# Fitting a minibinder to a MerR-type protein

The binder covers a largely helical surface of an HTH merR-type domain-containing protein, where aromatic and aliphatic side chains lie among charged ones. The binder has 85 residues and three helices.

Target sequence: MKKTTLSNSYNDFLSQVKVGIREVSDMTGISVRQLRYWEEKKIITSVDPNSAIRKFTLADIKKAILIKELIDDGYSLDGAAAKVEKRLKNINSLMDLIDLKLIEQ

Starting binder sequence: SEEEELEEKKLELVRMLLIIMDEKEKLAEELKNASPDEVKEITEKLKKLISEEKKYAIEYLSIEAEMNPEASEEIQEAIEDILNQ

All structures and binding outcomes here are computational predictions, and none is a laboratory measurement. Each design makes one or two replacements in the incumbent, the best binder so far, and is compared with it.

## Design 1

Does Glu25 to Asp undermine what the starting binder already does well against the target?

Prediction: No, it builds on it, and becomes the incumbent.

In the first helix, Glu25 forms salt bridges with target Lys62 and Arg87 and rests against Ile91. The shorter Asp keeps Lys62 and Ile91 and adds hydrogen bonding to target Tyr10. Binder Glu29 takes over the bridge to Arg87, while binder Asp22 loses its bridge to Lys62. The shorter reach may suit this cluster of polar partners better.

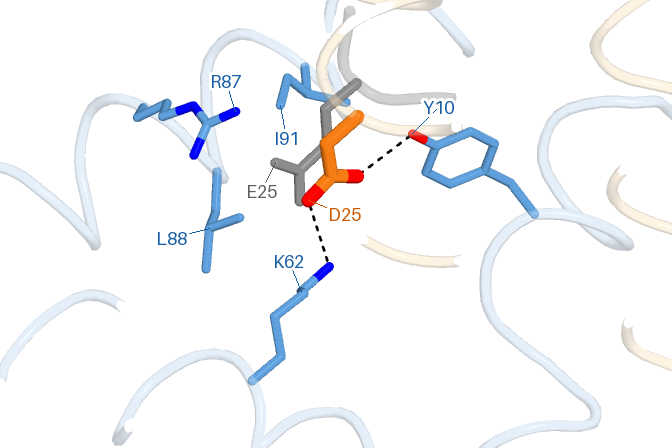
Glu25 to Asp near target Tyr10, Lys62, Arg87 and Ile91, with the old side chain gray, the new one orange and target residues blue. Throughout, dashed lines are the polar contacts of just the one model drawn; the description keeps to bonds found in a majority of the models.

## Design 2

Do Tyr60 to Leu and Ala78 to Phe confer improved recognition of the target?

Prediction: No, recognition worsens.

In the second helix, Leu60 still meets target Val17 but lacks the hydroxyl to keep tyrosine's hydrogen bond to the backbone of target Lys18. In the third, Phe78 lies against target Gln16, which alanine only grazes. Binder Lys24 and Asp25 also lose hydrogen bonds to target Tyr10. These polar losses may outweigh the added packing, although neither replacement is tested alone.

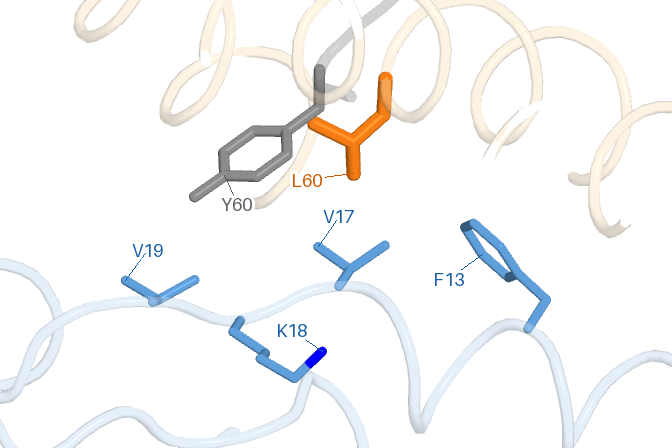
Tyr60 to Leu beside target Phe13, Val17, Lys18 and Val19.

## Design 3

Is the variant with Met21 to Arg and Tyr60 to Leu an improvement on the incumbent?

Prediction: No, it is a large step backward.

The model cannot place this binder reliably, so its contacts are unknown. In the incumbent, first-helix Met21 nestles against target Leu14, Leu58 and Lys62. Arginine would plausibly clash with that setting, bringing positive charge beside leucines and a lysine. The Tyr60 hydroxyl is also gone, so the blame may be shared.

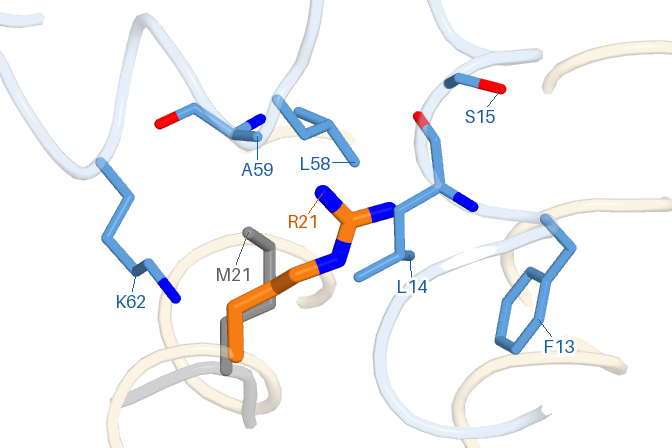
Met21 to Arg, laid onto the incumbent's pose, near target Leu14, Leu58 and Lys62.

## Design 4

Do Leu18 to Phe and Leu31 to Glu undermine the incumbent's hold on the target?

Prediction: Yes, they undermine it severely.

Both sit in the first helix. Phe18 keeps leucine's contacts with target Leu58, Ile61, Lys62 and Ile65 and also reaches Met27. Glu31 stays against target Ile98 and gains a salt bridge with Lys101. These additions do not explain the decline. The ring may crowd its site, or the carboxylate may be costly beside hydrophobic Ile98.

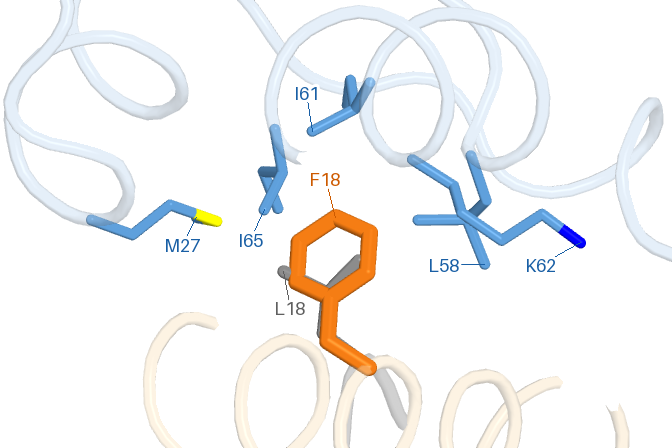
Leu18 to Phe among target Met27, Leu58, Ile61, Lys62 and Ile65.

## Design 5

Do Leu17 to Gly and Ala28 to Val confer improved recognition of the target?

Prediction: No, recognition weakens.

Within the first helix, Val28 extends alanine's contact with target Tyr10 to Ile91, Leu94 and Met95. Gly17, however, gives up leucine's packing against target Leu58 and merely brushes Phe13. Glycine removes hydrophobic surface and tends to destabilize helices, which may outweigh anything valine offers.

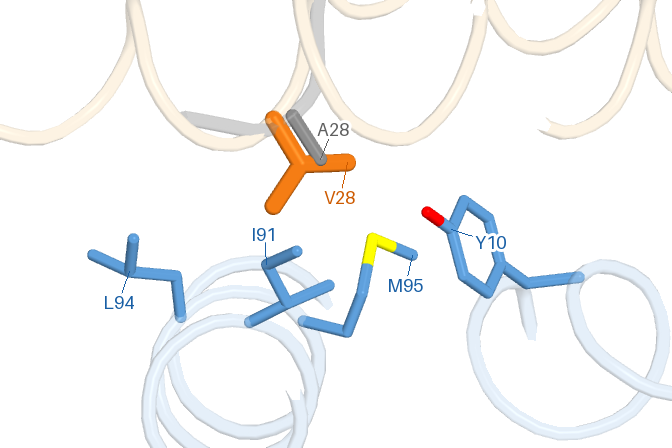
Ala28 to Val beside target Tyr10, Ile91, Leu94 and Met95.

## Design 6

Is the Leu17 to Phe variant an improvement on the incumbent?

Prediction: No, it is a step backward.

Phenylalanine meets target Leu58 just as leucine does, and binder Leu46 gains contact with target Tyr10, so the contacts offer no clear cause. Taken with the glycine design, the result suggests that position 17 prefers a medium-sized aliphatic side chain.

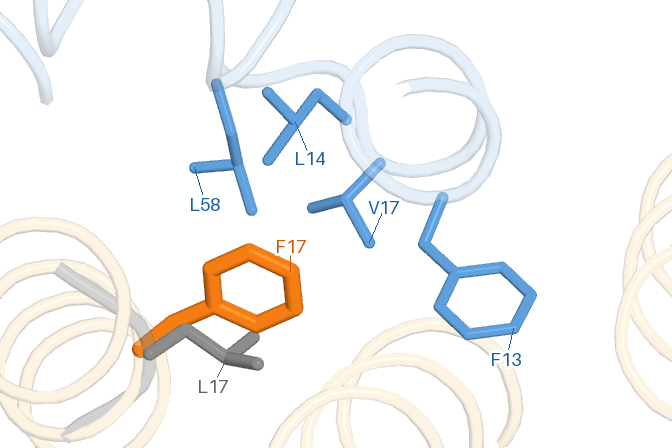
Leu17 to Phe near target Phe13, Leu14, Val17 and Leu58.

## Design 7

Does Ile50 to Val undermine what the incumbent does well?

Prediction: No, it keeps pace, and the incumbent stays.

This second-helix residue trades contact with target Ser9 and Tyr10 for contact with Phe13. Valine is one carbon smaller but still branched and hydrophobic, and one aromatic partner apparently serves about as well as the other.

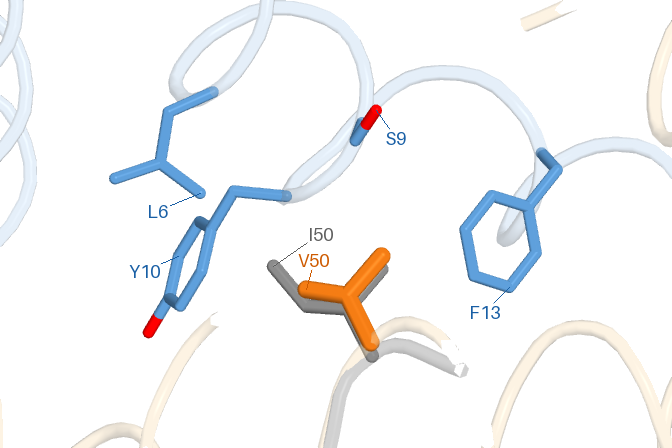
Ile50 to Val near target Ser9, Tyr10 and Phe13.

## Design 8

Do Val14 to Phe and Leu31 to Phe confer improved recognition of the target?

Prediction: No, recognition worsens sharply.

Both rings spread further from the first helix. Phe14 adds target Val17, Leu58 and Ile61 to valine's partners, Val19 and Met27, while Phe31 adds target Leu97 to Ile98. Meanwhile, binder Lys24 loses its hydrogen bond to the backbone of target Tyr10. The extra bulk may disturb how the helix sits, but either ring could be responsible.

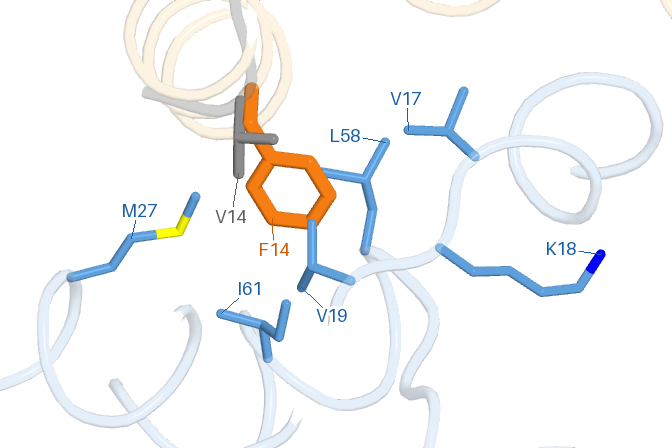
Val14 to Phe among target Val17, Val19, Met27, Leu58 and Ile61.

## Design 9

Is the variant with Lys54 to Arg and Leu61 to Lys an improvement on the incumbent?

Prediction: No, it is roughly equal, and neither replacement is kept.

In the second helix, Arg54 preserves lysine's charge and its contact with target Phe13. Lys61 exchanges leucine's packing against target Gln16 for a hydrogen bond to that residue's backbone. The site seems able to accept a long polar side chain in place of a hydrophobic one.

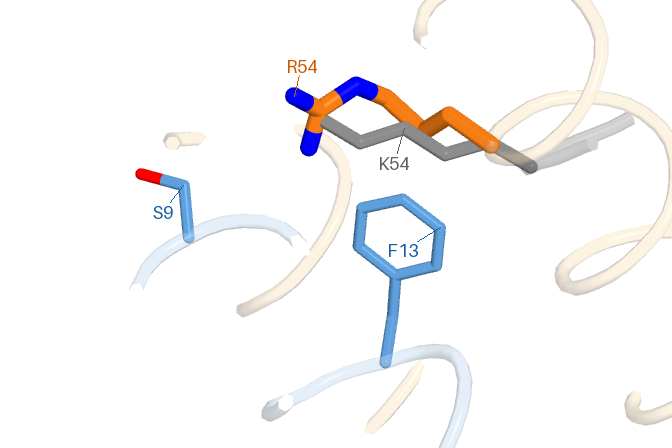
Lys54 to Arg beside target Ser9 and Phe13.

## Design 10

Do Ala78 to Ile and Ile82 to Val undermine the incumbent's hold on the target?

Prediction: No, they build on it, and this design becomes the incumbent.

In the third helix, Ala78 only grazes target Gln16, whereas isoleucine rests on both Gln16 and Phe13. Val82 retains target Phe13 and adds Tyr10. Binder Glu53 and Lys54 now engage Tyr10, the former with a hydrogen bond, as binder Lys24 lets go. Moving bulk one turn along the helix may fit these aromatic residues better, and the credit belongs to the pair.

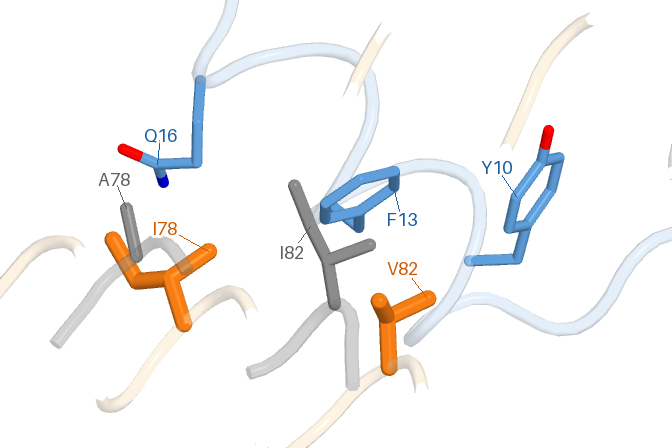
Ile82 to Val and Ala78 to Ile beside target Tyr10, Phe13 and Gln16.

## Design 11

Do Val14 to Ala and Glu29 to Leu confer improved recognition of the target?

Prediction: No, recognition is essentially unaffected, and the incumbent stays.

Ala14 retreats to light contact with target Val19, Met27 and Leu58. Further along the first helix, Leu29 keeps target Ile91 but loses the salt bridge to Arg87. Binder Arg15 and Leu18 gain packing against target Met27 and Leu58, respectively, which may compensate.

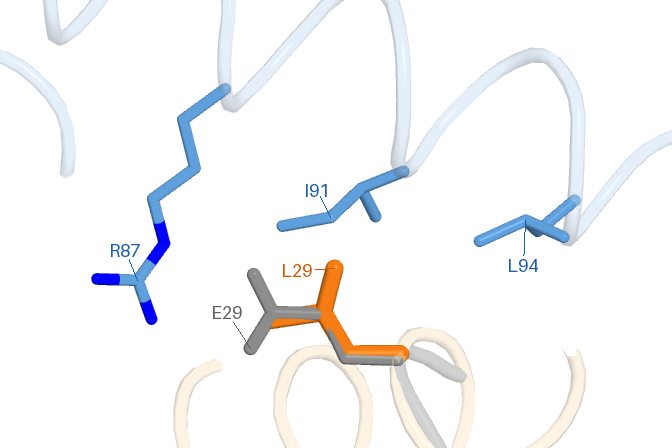
Glu29 to Leu near target Arg87, Ile91 and Leu94.

## Design 12

Is the variant with Leu18 to Ala and Leu61 to Phe an improvement on the incumbent?

Prediction: No, it is a long step backward.

Leu18 sits firmly against target Ile61, Lys62 and Ile65, whereas alanine only skims that patch. Binder Phe61 keeps target Phe13 and Gln16 and adds Val17, but binder Ile58 loses Phe13. An underfilled site at position 18 is a plausible cause, though the new ring may contribute.

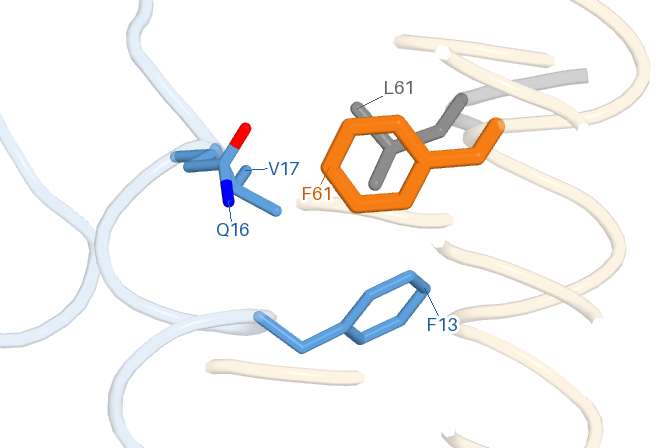
Leu61 to Phe beside target Phe13, Gln16 and Val17.

## Design 13

Does Leu46 to Ile undermine what the incumbent does well?

Prediction: No, it keeps pace, though it is not carried forward.

Both side chains reach from the second helix to target Met95. They match in size and hydrophobic character, and the different branching appears to matter little.

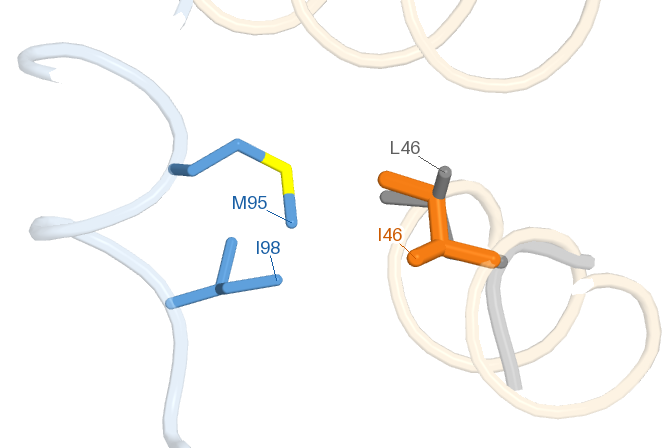
Leu46 to Ile near target Met95 and Ile98.

## Design 14

Do Glu29 to Gln and Thr43 to Ile confer improved recognition of the target?

Prediction: No, recognition is about the same, and the incumbent stands.

Neutral Gln29 keeps target Ile91 and gives up Arg87. In the second helix, position 43 shifts from target Ile98 to Lys101. This is another design that drops the Glu29 salt bridge without evident cost, suggesting that the bridge is dispensable.

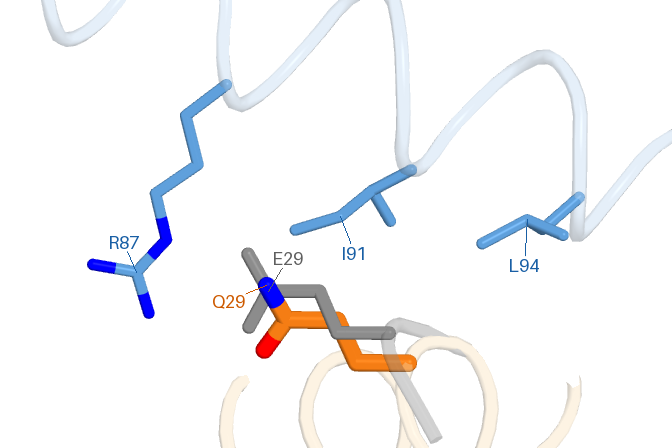
Glu29 to Gln near target Arg87, Ile91 and Leu94.

## Design 15

Is the variant with Leu46 to Gly and Leu61 to Ile an improvement on the incumbent?

Prediction: No, it falls far behind.

Gly46 loses target Met95 and finds no lasting partner. Binder Ile61 retains target Phe13 and Gln16 and adds Val17. Since isoleucine is tolerated at position 46, glycine's missing bulk and poor helix propensity are likely suspects, although the pairing prevents a firm assignment.

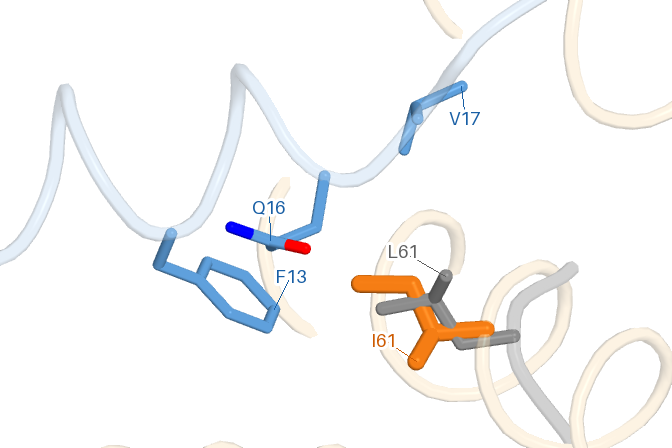
Leu61 to Ile beside target Phe13, Gln16 and Val17.

## Design 16

Do Glu53 to Asp and Leu61 to Ala undermine the incumbent's hold on the target?

Prediction: Yes, they undermine it badly.

Both shorten second-helix side chains. Asp53 keeps the hydrogen bond to target Tyr10 but loses glutamate's packing against Tyr10 and Leu14. Ala61 keeps target Phe13 but no longer reaches Gln16. Binder Ile58 and Ile78 also lose contact with target Phe13 and Gln16, respectively. The packing across this patch appears to loosen.

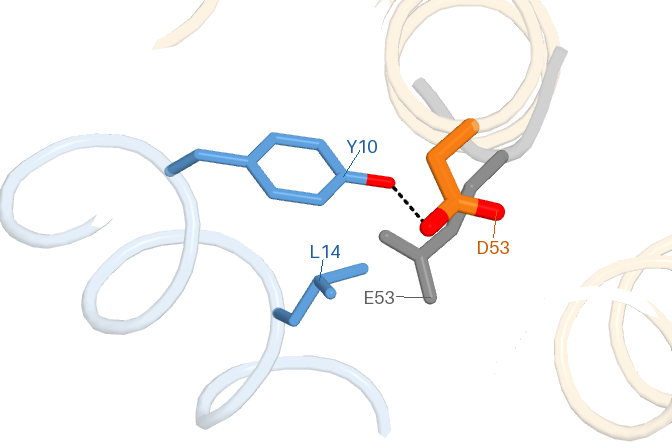
Glu53 to Asp beside target Tyr10 and Leu14.

## Design 17

Does Leu11 to Ile confer improved recognition of the target?

Prediction: No, recognition is practically unchanged, and the incumbent remains.

Early in the first helix, either side chain rests on target Glu23 and Met27, and binder Arg15 now touches Met27 too. The two isomers seem to cover this spot equally well.

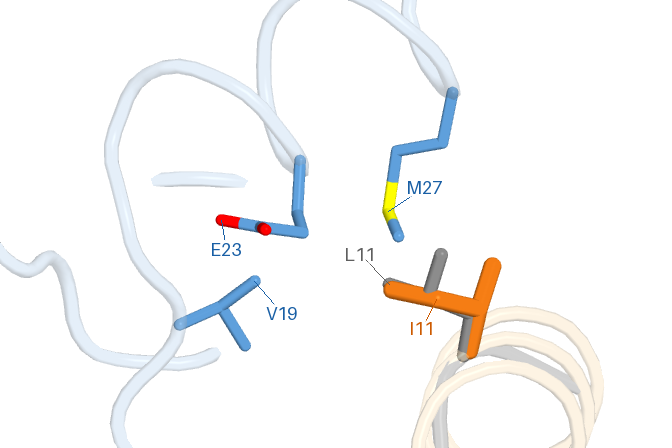
Leu11 to Ile near target Val19, Glu23 and Met27.

## The resulting binder

The best overall is design 10, which carries Glu25 to Asp, Ala78 to Ile and Ile82 to Val. It is predicted to bind far better than the starting binder, with a confidently modelled interface.

Final binder sequence: SEEEELEEKKLELVRMLLIIMDEKDKLAEELKNASPDEVKEITEKLKKLISEEKKYAIEYLSIEAEMNPEASEEIQEIIEDVLNQ

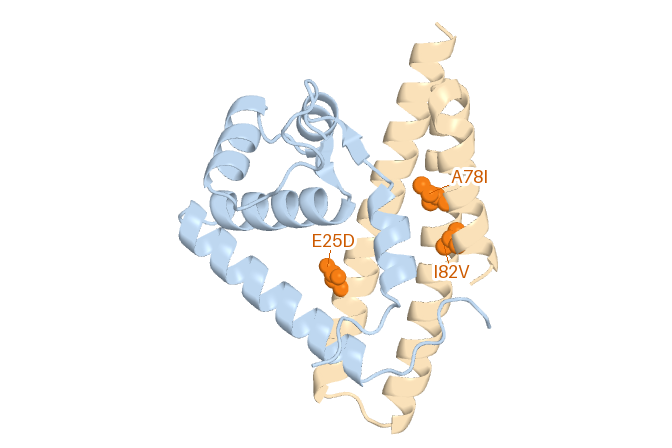
The whole final complex, with the target pale blue, the binder pale orange and the side chains that differ from the start as orange spheres.

## What this target wants

The predictions favor close hydrophobic packing across several patches. Binder Leu17, Leu18 and Met21 cover the patch formed by target Leu58, Ile61, Lys62 and Ile65, while binder Leu31 and Leu46 meet target Leu94, Met95 and Ile98. Medium-sized, nonpolar side chains suit these positions. Around target Tyr10 and Phe13, the favored arrangement pairs Ile78 with Val82 and keeps long side chains at binder positions 53 and 61.

Among polar contacts, the predictions favor Asp25 against target Lys62 and support keeping the Glu53 hydrogen bond to target Tyr10 and the Tyr60 hydrogen bond to the backbone of target Lys18. Binder position 29 tolerates losing its charge, and positions 11, 46 and 50 accept conservative aliphatic replacements.

The predictions argue against phenylalanine at binder position 17. With less certainty, because the replacements come in pairs, they also disfavor phenylalanine at 14, 18 and 31, charge at 21 and 31, and glycine or alanine in place of the leucines at 17, 18, 46 and 61. A side chain that touches more of the target does not necessarily improve predicted binding.